The problem at this site is grease with a little charge mixed in. The target offers a long helical surface lined with leucine, isoleucine, methionine and valine, and beside it a loop carrying several phenylalanines. Glutamates and arginines sit among these oily residues. A binder has to cover the hydrophobic surface, satisfy the charges where it can, and still fit closely.

The target is a nucleoid-associated protein from Bacillota, and the binder is a 64-residue miniprotein. Every structure and every binding effect described here is computed; none has been measured.

Target sequence: MHNLASLLMQMEQIESEVNTRLSSLQDRIVQGNSNDGLVNVSGDIWFNIKDITIDREKLAAKPFDLATLETLIAEAVNDAIKKARDLLRTEIGGVFGGKIPPEFAGFFGRSGANSE

Starting binder: DLESFIEKLRSLRERASSRGDSELARFLRVAIFFLQIIYFLNDGDEELVEELFEILLEIYEAFQ

The binder works through helix 2 and helix 3. On helix 2, Phe27, Val30, Phe34, Ile37 and Phe40 cover target residues from Leu8 and Met11 to Ile92 and Phe96, while Arg26, Arg29 and the nearby loop residue Asp43 pair with target Glu12, Glu15 and Arg89. On helix 3, Leu48, Leu52, Ile55 and Leu56 meet target Phe104 and Phe107, and Phe63 reaches Met1, Asn3 and Leu4. This is the first parent sequence. For each candidate, try guessing the result from the mutation alone.

## Candidate 1: Leu41His + Leu56Trp

Leu41His + Leu56Trp is expected to be a weaker binder than the parent sequence, which stays in place. In the parent, Leu41 on helix 2 lies against target Arg89 and Ile92, and Leu56 on helix 3 lies against target Phe104. The model does not settle on a placement for either new side chain. Histidine is more polar than leucine and tryptophan much bulkier, so either could be the poor fit; the pair cannot be separated.

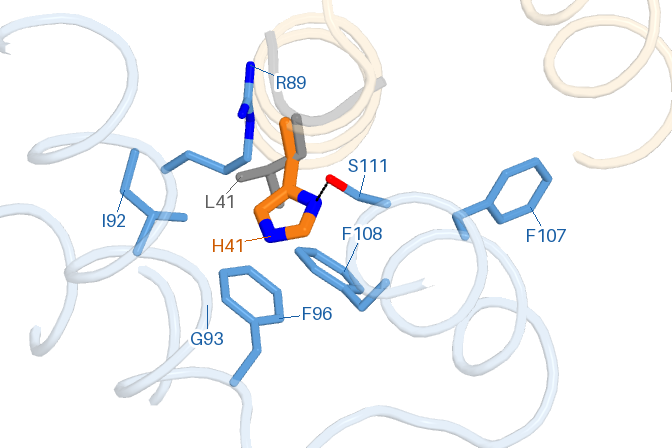
Leu41His in close-up, with the old side chain gray, the new one orange and target residues, including Arg89, Ile92 and Phe96, blue. The close-ups each come from a single predicted structure, whose polar contacts are dashed; the text goes by what most predictions agree on, which may be fewer bonds.

## Candidate 2: Arg26Trp + Leu41Lys

For Arg26Trp + Leu41Lys, predicted affinity decreases sharply, and the parent sequence is kept. Both positions are on helix 2. Arg26 touches target Leu8 and forms a salt bridge with target Glu12; Leu41 covers Arg89 and Ile92. The new contacts cannot be read with confidence. One likely factor is charge: tryptophan cannot replace the salt bridge, and lysine brings a positive charge towards target Arg89. Which matters more is unknown.

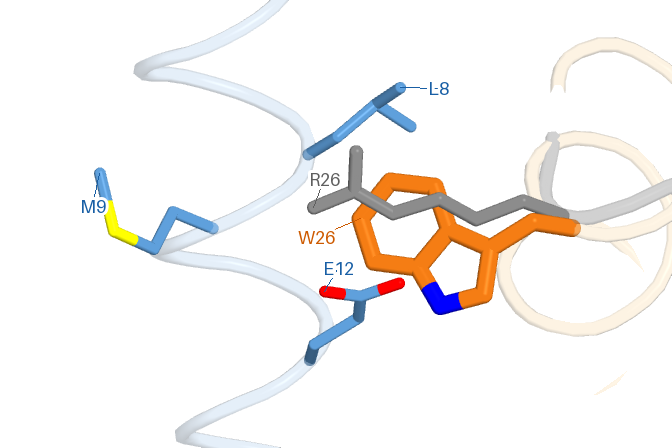
Arg26Trp laid onto the earlier design's pose, near target Leu8, Met9 and Glu12.

## Candidate 3: Leu48Asp

Leu48Asp leaves predicted binding about where it was, so the parent sequence does not change. Leu48, near the start of helix 3, rests on target Phe107. Aspartate is shorter and charged, and it has no lasting contact with the target. The likely reading is that this one hydrophobic contact contributes little by itself, as other helix 3 residues also cover Phe107.

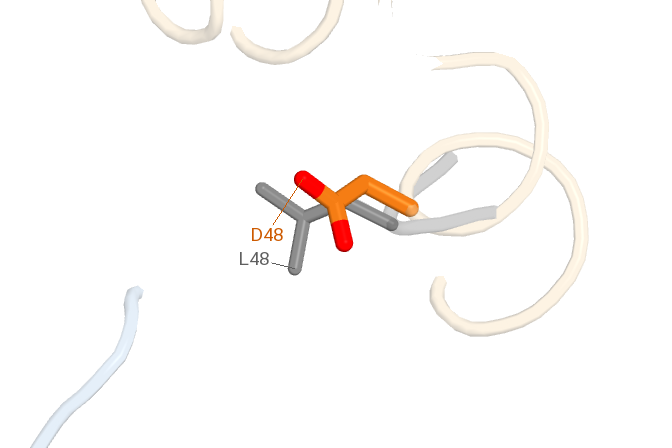
Leu48Asp, with the old binder laid onto the new pose; no target residue lies close enough to be drawn.

## Candidate 4: Phe34Ile + Ile37Asp

Phe34Ile + Ile37Asp is predicted to impair binding badly, and it is set aside. On helix 2, Phe34 fills space against target Met11, Ile14 and Phe96, while Ile37 meets Ile92 and Phe96. The model gives no trustworthy position for the replacements. An acid facing isoleucine and phenylalanine is a plausible culprit, but the loss of an aromatic ring at position 34 may contribute too.

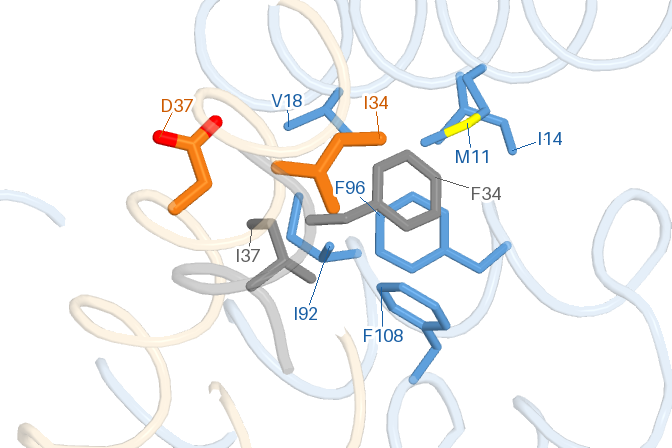
Phe34Ile + Ile37Asp beside target Met11, Ile14, Ile92, Phe96 and Phe108.

## Candidate 5: Phe40Asp

Phe40Asp is expected to be a weaker binder, so the parent sequence stands. Phe40, towards the end of helix 2, packs against target Arg85, Leu88 and Ile92. Aspartate could in principle attract the arginine, but its modelled placement is uncertain. The result suggests that losing the hydrophobic cover over Leu88 and Ile92 costs more than a new negative charge returns.

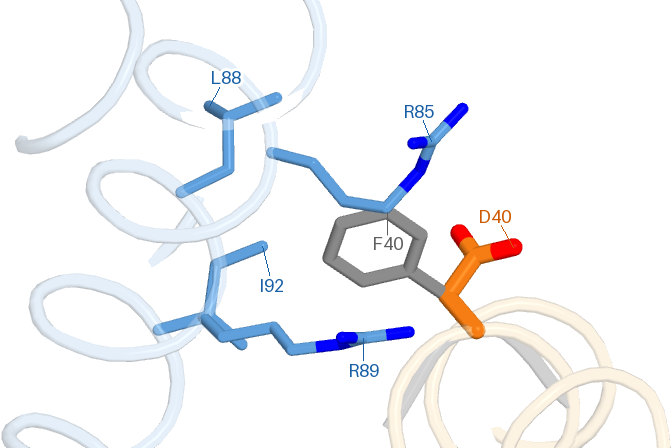
Phe40Asp laid onto the earlier design's pose, near target Arg85, Leu88, Arg89 and Ile92.

## Candidate 6: Arg29Leu + Phe40Lys

With Arg29Leu + Phe40Lys, binding is predicted to be weaker, and neither mutation is carried forward. Arg29 on helix 2 makes salt bridges with target Glu12 and Glu15, which leucine cannot make. Phe40 touches Arg85, Leu88 and Ile92, where lysine introduces a positive charge near an arginine. Charge probably counts against both changes, though their shares cannot be told apart and the new contacts are unclear.

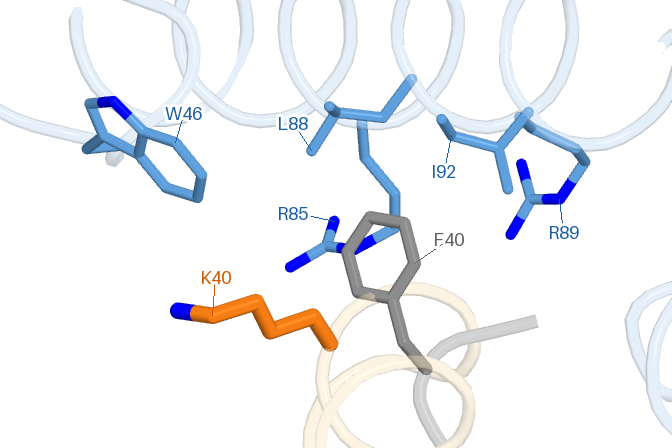
Phe40Lys near target Trp46, Arg85, Leu88, Arg89 and Ile92.

## Candidate 7: Phe33Ile + Leu52Gly

Phe33Ile + Leu52Gly is expected to be a much weaker binder, and the parent sequence remains. Phe33 on helix 2 lies over target Glu15 and Val18; Leu52 on helix 3 sits against Phe104 and Phe107. Both mutations remove hydrophobic bulk, and glycine removes the whole side chain. That lost cover is a reasonable explanation, but the model leaves the new arrangement unsettled and the two effects mixed.

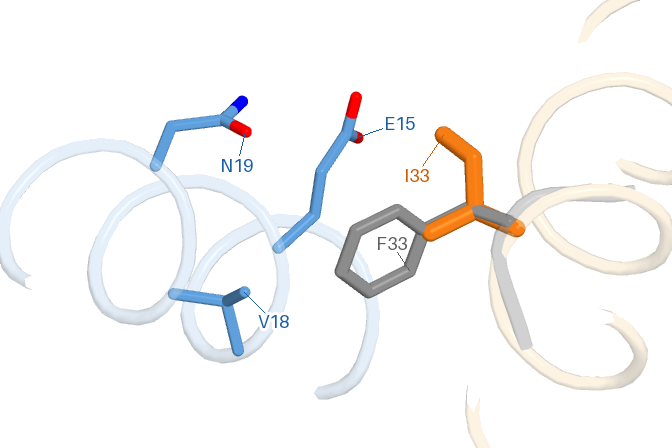
Phe33Ile beside target Glu15, Val18 and Asn19.

## Candidate 8: Leu56Arg

Leu56Arg is predicted to impair binding, so it goes no further. The parent's Leu56, on helix 3, makes a hydrophobic contact with target Phe104. Arginine is longer and positively charged, and no reliable placement emerges for it. A charged group is probably a poor substitute for an oily one beside this phenylalanine.

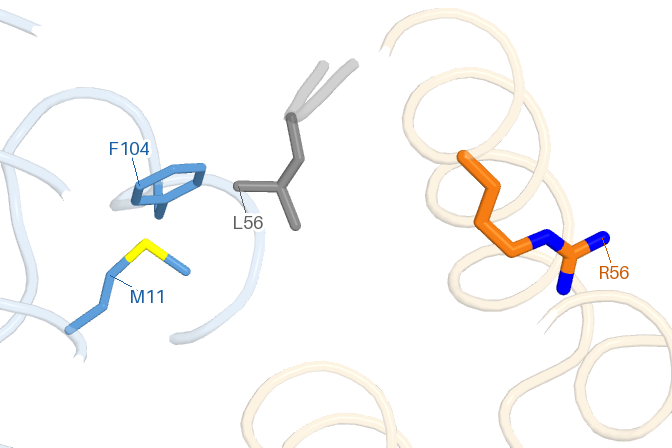
Leu56Arg laid onto the earlier design's pose, near target Met11 and Phe104.

## Candidate 9: Leu56Ile

Leu56Ile is predicted to improve binding by a large margin, and it becomes part of the parent sequence. Isoleucine has the same atoms as leucine, branched differently, and its own contact with target Phe104 is only marginal. The changes appear elsewhere: binder Glu23 now meets target Ala5, and Phe27 meets Leu4 and Leu7, while Tyr60 lets go of Leu4. A shape change that lets the helices settle differently is possible, but these contacts do not fully explain so large a gain.

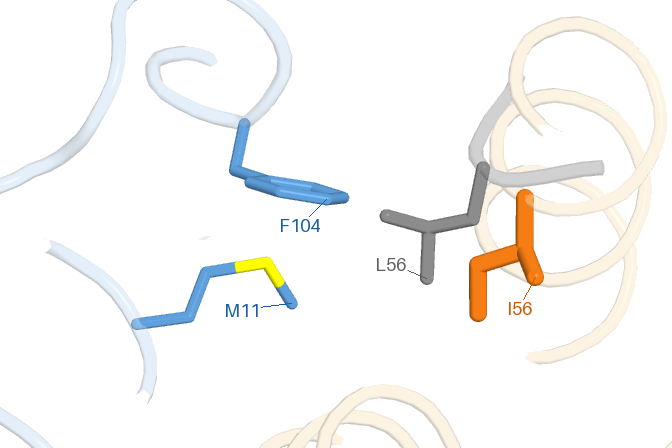
Leu56Ile near target Met11 and Phe104.

## Candidate 10: Phe40Trp

Measured against the new parent sequence, Phe40Trp is predicted to make almost no difference, and it is not adopted. Phe40 now touches target Phe47, Arg85, Leu88 and Ile92. Tryptophan keeps Phe47 and Leu88, gives up Arg85 and Ile92, and gains Leu22 and Trp46. Nearby, Asp43 trades its salt bridge with Arg89 for a contact with Arg85, while Phe33 reaches Asn19 and Leu41 reaches Leu88. One large aromatic replaces another, and the gains and losses seem to balance.

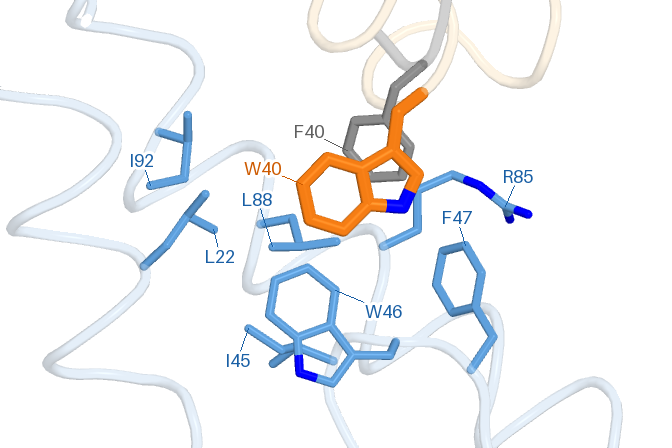
Phe40Trp among target Leu22, Trp46, Phe47, Arg85, Leu88 and Ile92.

## Candidate 11: Ile55Val

Predicted affinity increases with Ile55Val, and the mutation joins the parent sequence. Ile55 on helix 3 packs against target Phe107. Valine, slightly smaller but still hydrophobic, touches both Phe104 and Phe107. The trimmed side chain may fit more closely between these aromatic neighbours.

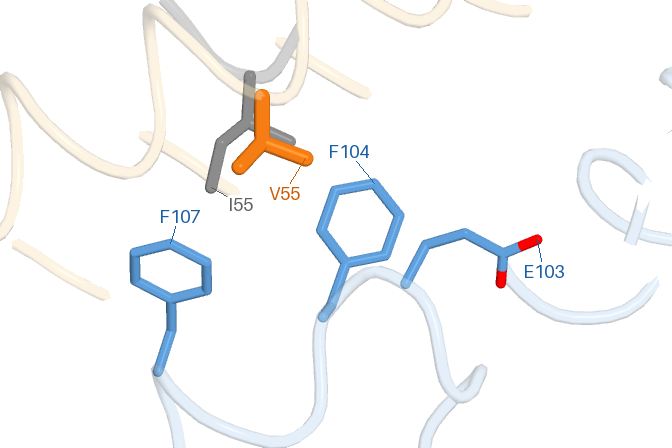
Ile55Val beside target Glu103, Phe104 and Phe107.

## Candidate 12: Leu52Tyr + Phe63Leu

Leu52Tyr + Phe63Leu is expected to be a weaker binder than the updated parent sequence, which is retained. Both residues are on helix 3. Tyr52 keeps the leucine's contacts with target Phe104 and Phe107, and Leu63 keeps Asn3 and Leu4 while adding Leu7. Elsewhere, Phe27 exchanges Leu4 and Met11 for Leu8, Leu24 loses Leu4, Glu23 gains Leu4, and Ile56 gains Phe104. The contact changes do not clearly account for the loss, nor do they assign it to one mutation.

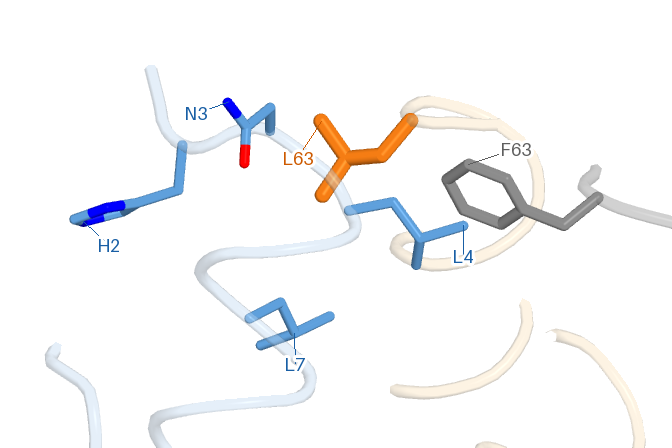
Phe63Leu, with the old binder laid onto the new pose, near target His2, Asn3, Leu4 and Leu7.

## Candidate 13: Ala31Arg

Ala31Arg is predicted to weaken binding severely, and the parent sequence is unchanged. Ala31 is a small helix 2 residue that only grazes target Met11. Arginine is far larger and charged, and the model cannot place it reliably. The probable problem is too much bulk and charge where there is room for little.

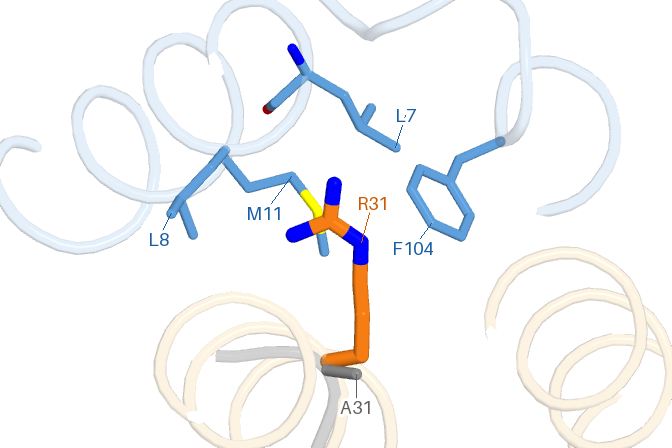
Ala31Arg laid onto the earlier design's pose, near target Leu7, Leu8, Met11 and Phe104.

## Candidate 14: Ile37Ala + Ile38Ala

Ile37Ala + Ile38Ala is expected to be a stronger binder, and both mutations enter the parent sequence. On helix 2, Ile37 covers target Ile92 and Phe96, and Ile38 covers Phe107 and Phe108. Ala37 now touches Phe96 and Phe108, and Ala38 keeps Phe108. Meanwhile Phe33 gains Phe96, and Leu41 gains Gly93 and Phe96. Smaller side chains may allow their larger neighbours closer contact, although the pair does not show which alanine matters.

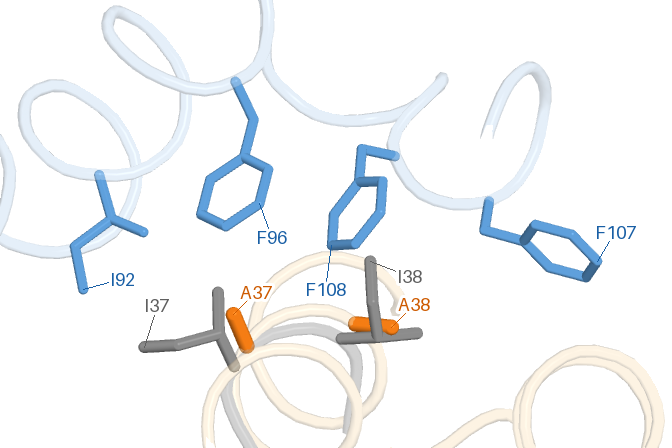
Ile37Ala + Ile38Ala beside target Ile92, Phe96, Phe107 and Phe108.

## Candidate 15: Phe34Ser + Leu52Tyr

For Phe34Ser + Leu52Tyr, predicted affinity decreases, and the parent sequence holds. Phe34 on helix 2 now spans target Met11, Ile14, Phe96, Phe104 and Phe108; Ser34 retains only Phe108. On helix 3, Tyr52 keeps Phe104 and Phe107 and adds Phe108. The small, polar serine gives up much hydrophobic cover, which is the likelier cause, but the tyrosine cannot be cleared.

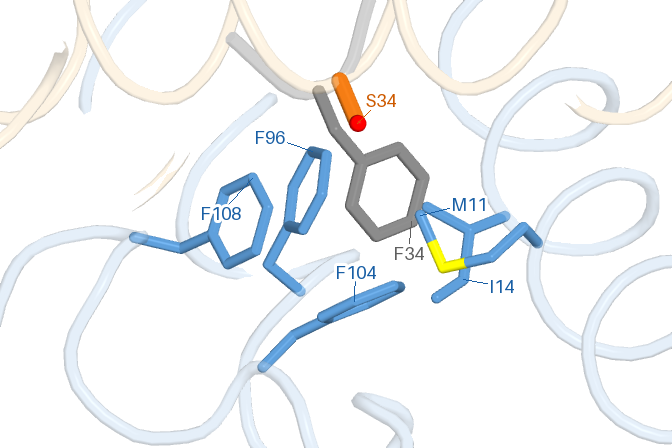
Phe34Ser near target Met11, Ile14, Phe96, Phe104 and Phe108.

## Candidate 16: Arg26Pro

Arg26Pro is predicted to bind about as well as the parent sequence, and it is not taken up. Arg26 on helix 2 touches target Leu8 and pairs with Glu12. Proline keeps the Leu8 contact but has no charge with which to hold the glutamate. This salt bridge therefore seems to add little to predicted binding in this setting.

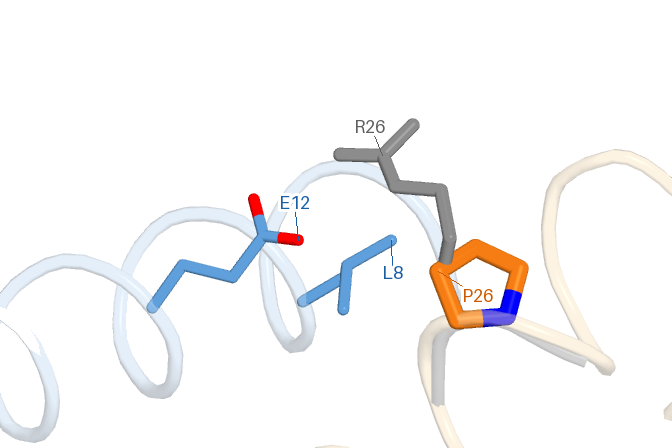
Arg26Pro beside target Leu8 and Glu12.

## Candidate 17: Ala37Leu

Ala37Leu is expected to be a weaker binder, so alanine stays at this helix 2 position. Leucine swaps the contact with target Phe108 for one with Ile92 and keeps Phe96. The backbone of Phe40 gains a hydrogen bond to target Arg89, but Phe33 loses Phe96 and Leu41 loses Gly93. The added bulk probably disturbs its neighbours' packing by more than its own contacts repay.

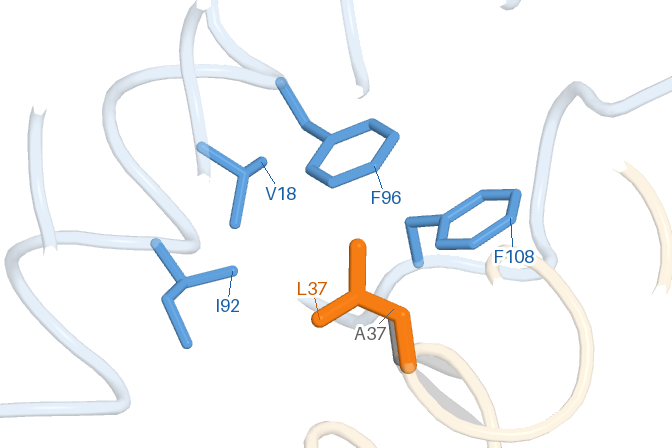
Ala37Leu near target Val18, Ile92, Phe96 and Phe108.

## Candidate 18: Glu23Asp

Glu23Asp is predicted to leave binding essentially unchanged, and the parent sequence keeps its glutamate. Glu23, near the start of helix 2, rests on target Ala5. Aspartate carries the same charge on a shorter side chain and makes only faint contact with Leu4 and Leu8. That small shift at the edge of the contacts seems to matter little.

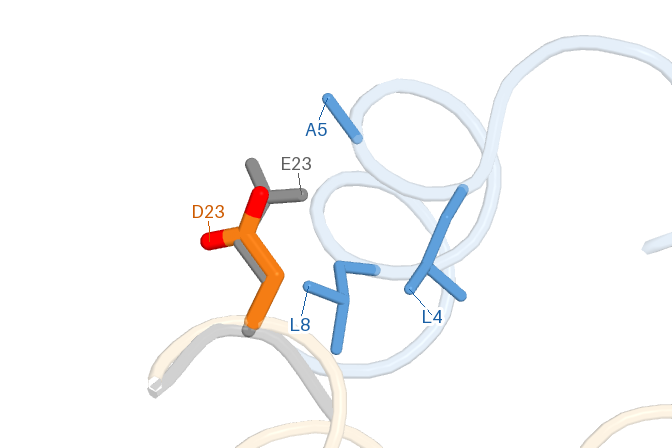
Glu23Asp beside target Leu4, Ala5 and Leu8.

## The best design

The best design is the parent sequence with Leu56Ile, Ile55Val, Ile37Ala and Ile38Ala. It is predicted to be a far stronger binder than the starting one, and the model places its interface with confidence.

Final binder: DLESFIEKLRSLRERASSRGDSELARFLRVAIFFLQAAYFLNDGDEELVEELFEVILEIYEAFQ

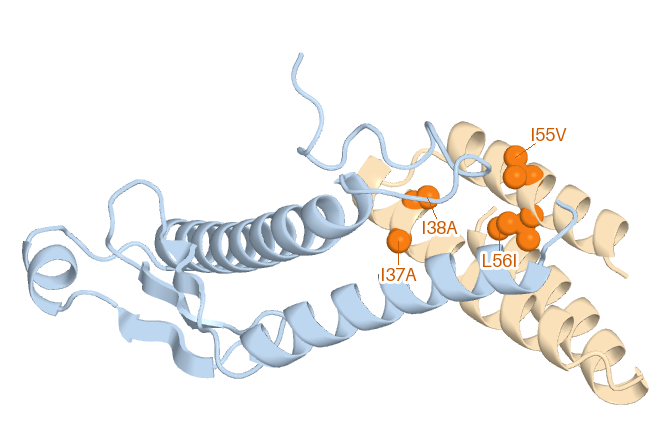
The whole final complex, with the target pale blue, the binder pale orange and the side chains that differ from the start shown as orange spheres.

## What this target wants from a binder

The predictions favor a hydrophobic helix 2 with large and small residues in the right places. Phe34 reaches target Met11, Ile14, Phe96, Phe104 and Phe108, and both candidates that replace it are predicted to be weaker, though each also changes another residue. At position 40, a large aromatic is the safe choice: tryptophan matches phenylalanine, aspartate is predicted to weaken binding, and lysine does so alongside a second change. Phe33 and Leu41 also look worth keeping, but they are tested only in combinations.

Between these large residues, small ones are favored. Position 31 tolerates arginine very poorly in the model. Alanine at 37 is preferred to leucine, while alanine at 38 is supported only as part of a pair.

Helix 3 needs compact hydrophobic residues facing target Phe104 and Phe107: valine at 55 and isoleucine at 56, with arginine at 56 to be avoided. Leucine at 52 remains the sensible default, since glycine and tyrosine appear only in weaker combinations. Position 48 is more forgiving and accepts aspartate.

Charge is best used sparingly. Arg29 and Asp43 pair with target glutamate and arginines, but no candidate tests either one alone. The Arg26 salt bridge appears dispensable, and Glu23 can be shortened without predicted cost. Above all, the predictions advise against placing charge in the hydrophobic center, or bulk where a small residue lets its neighbours pack.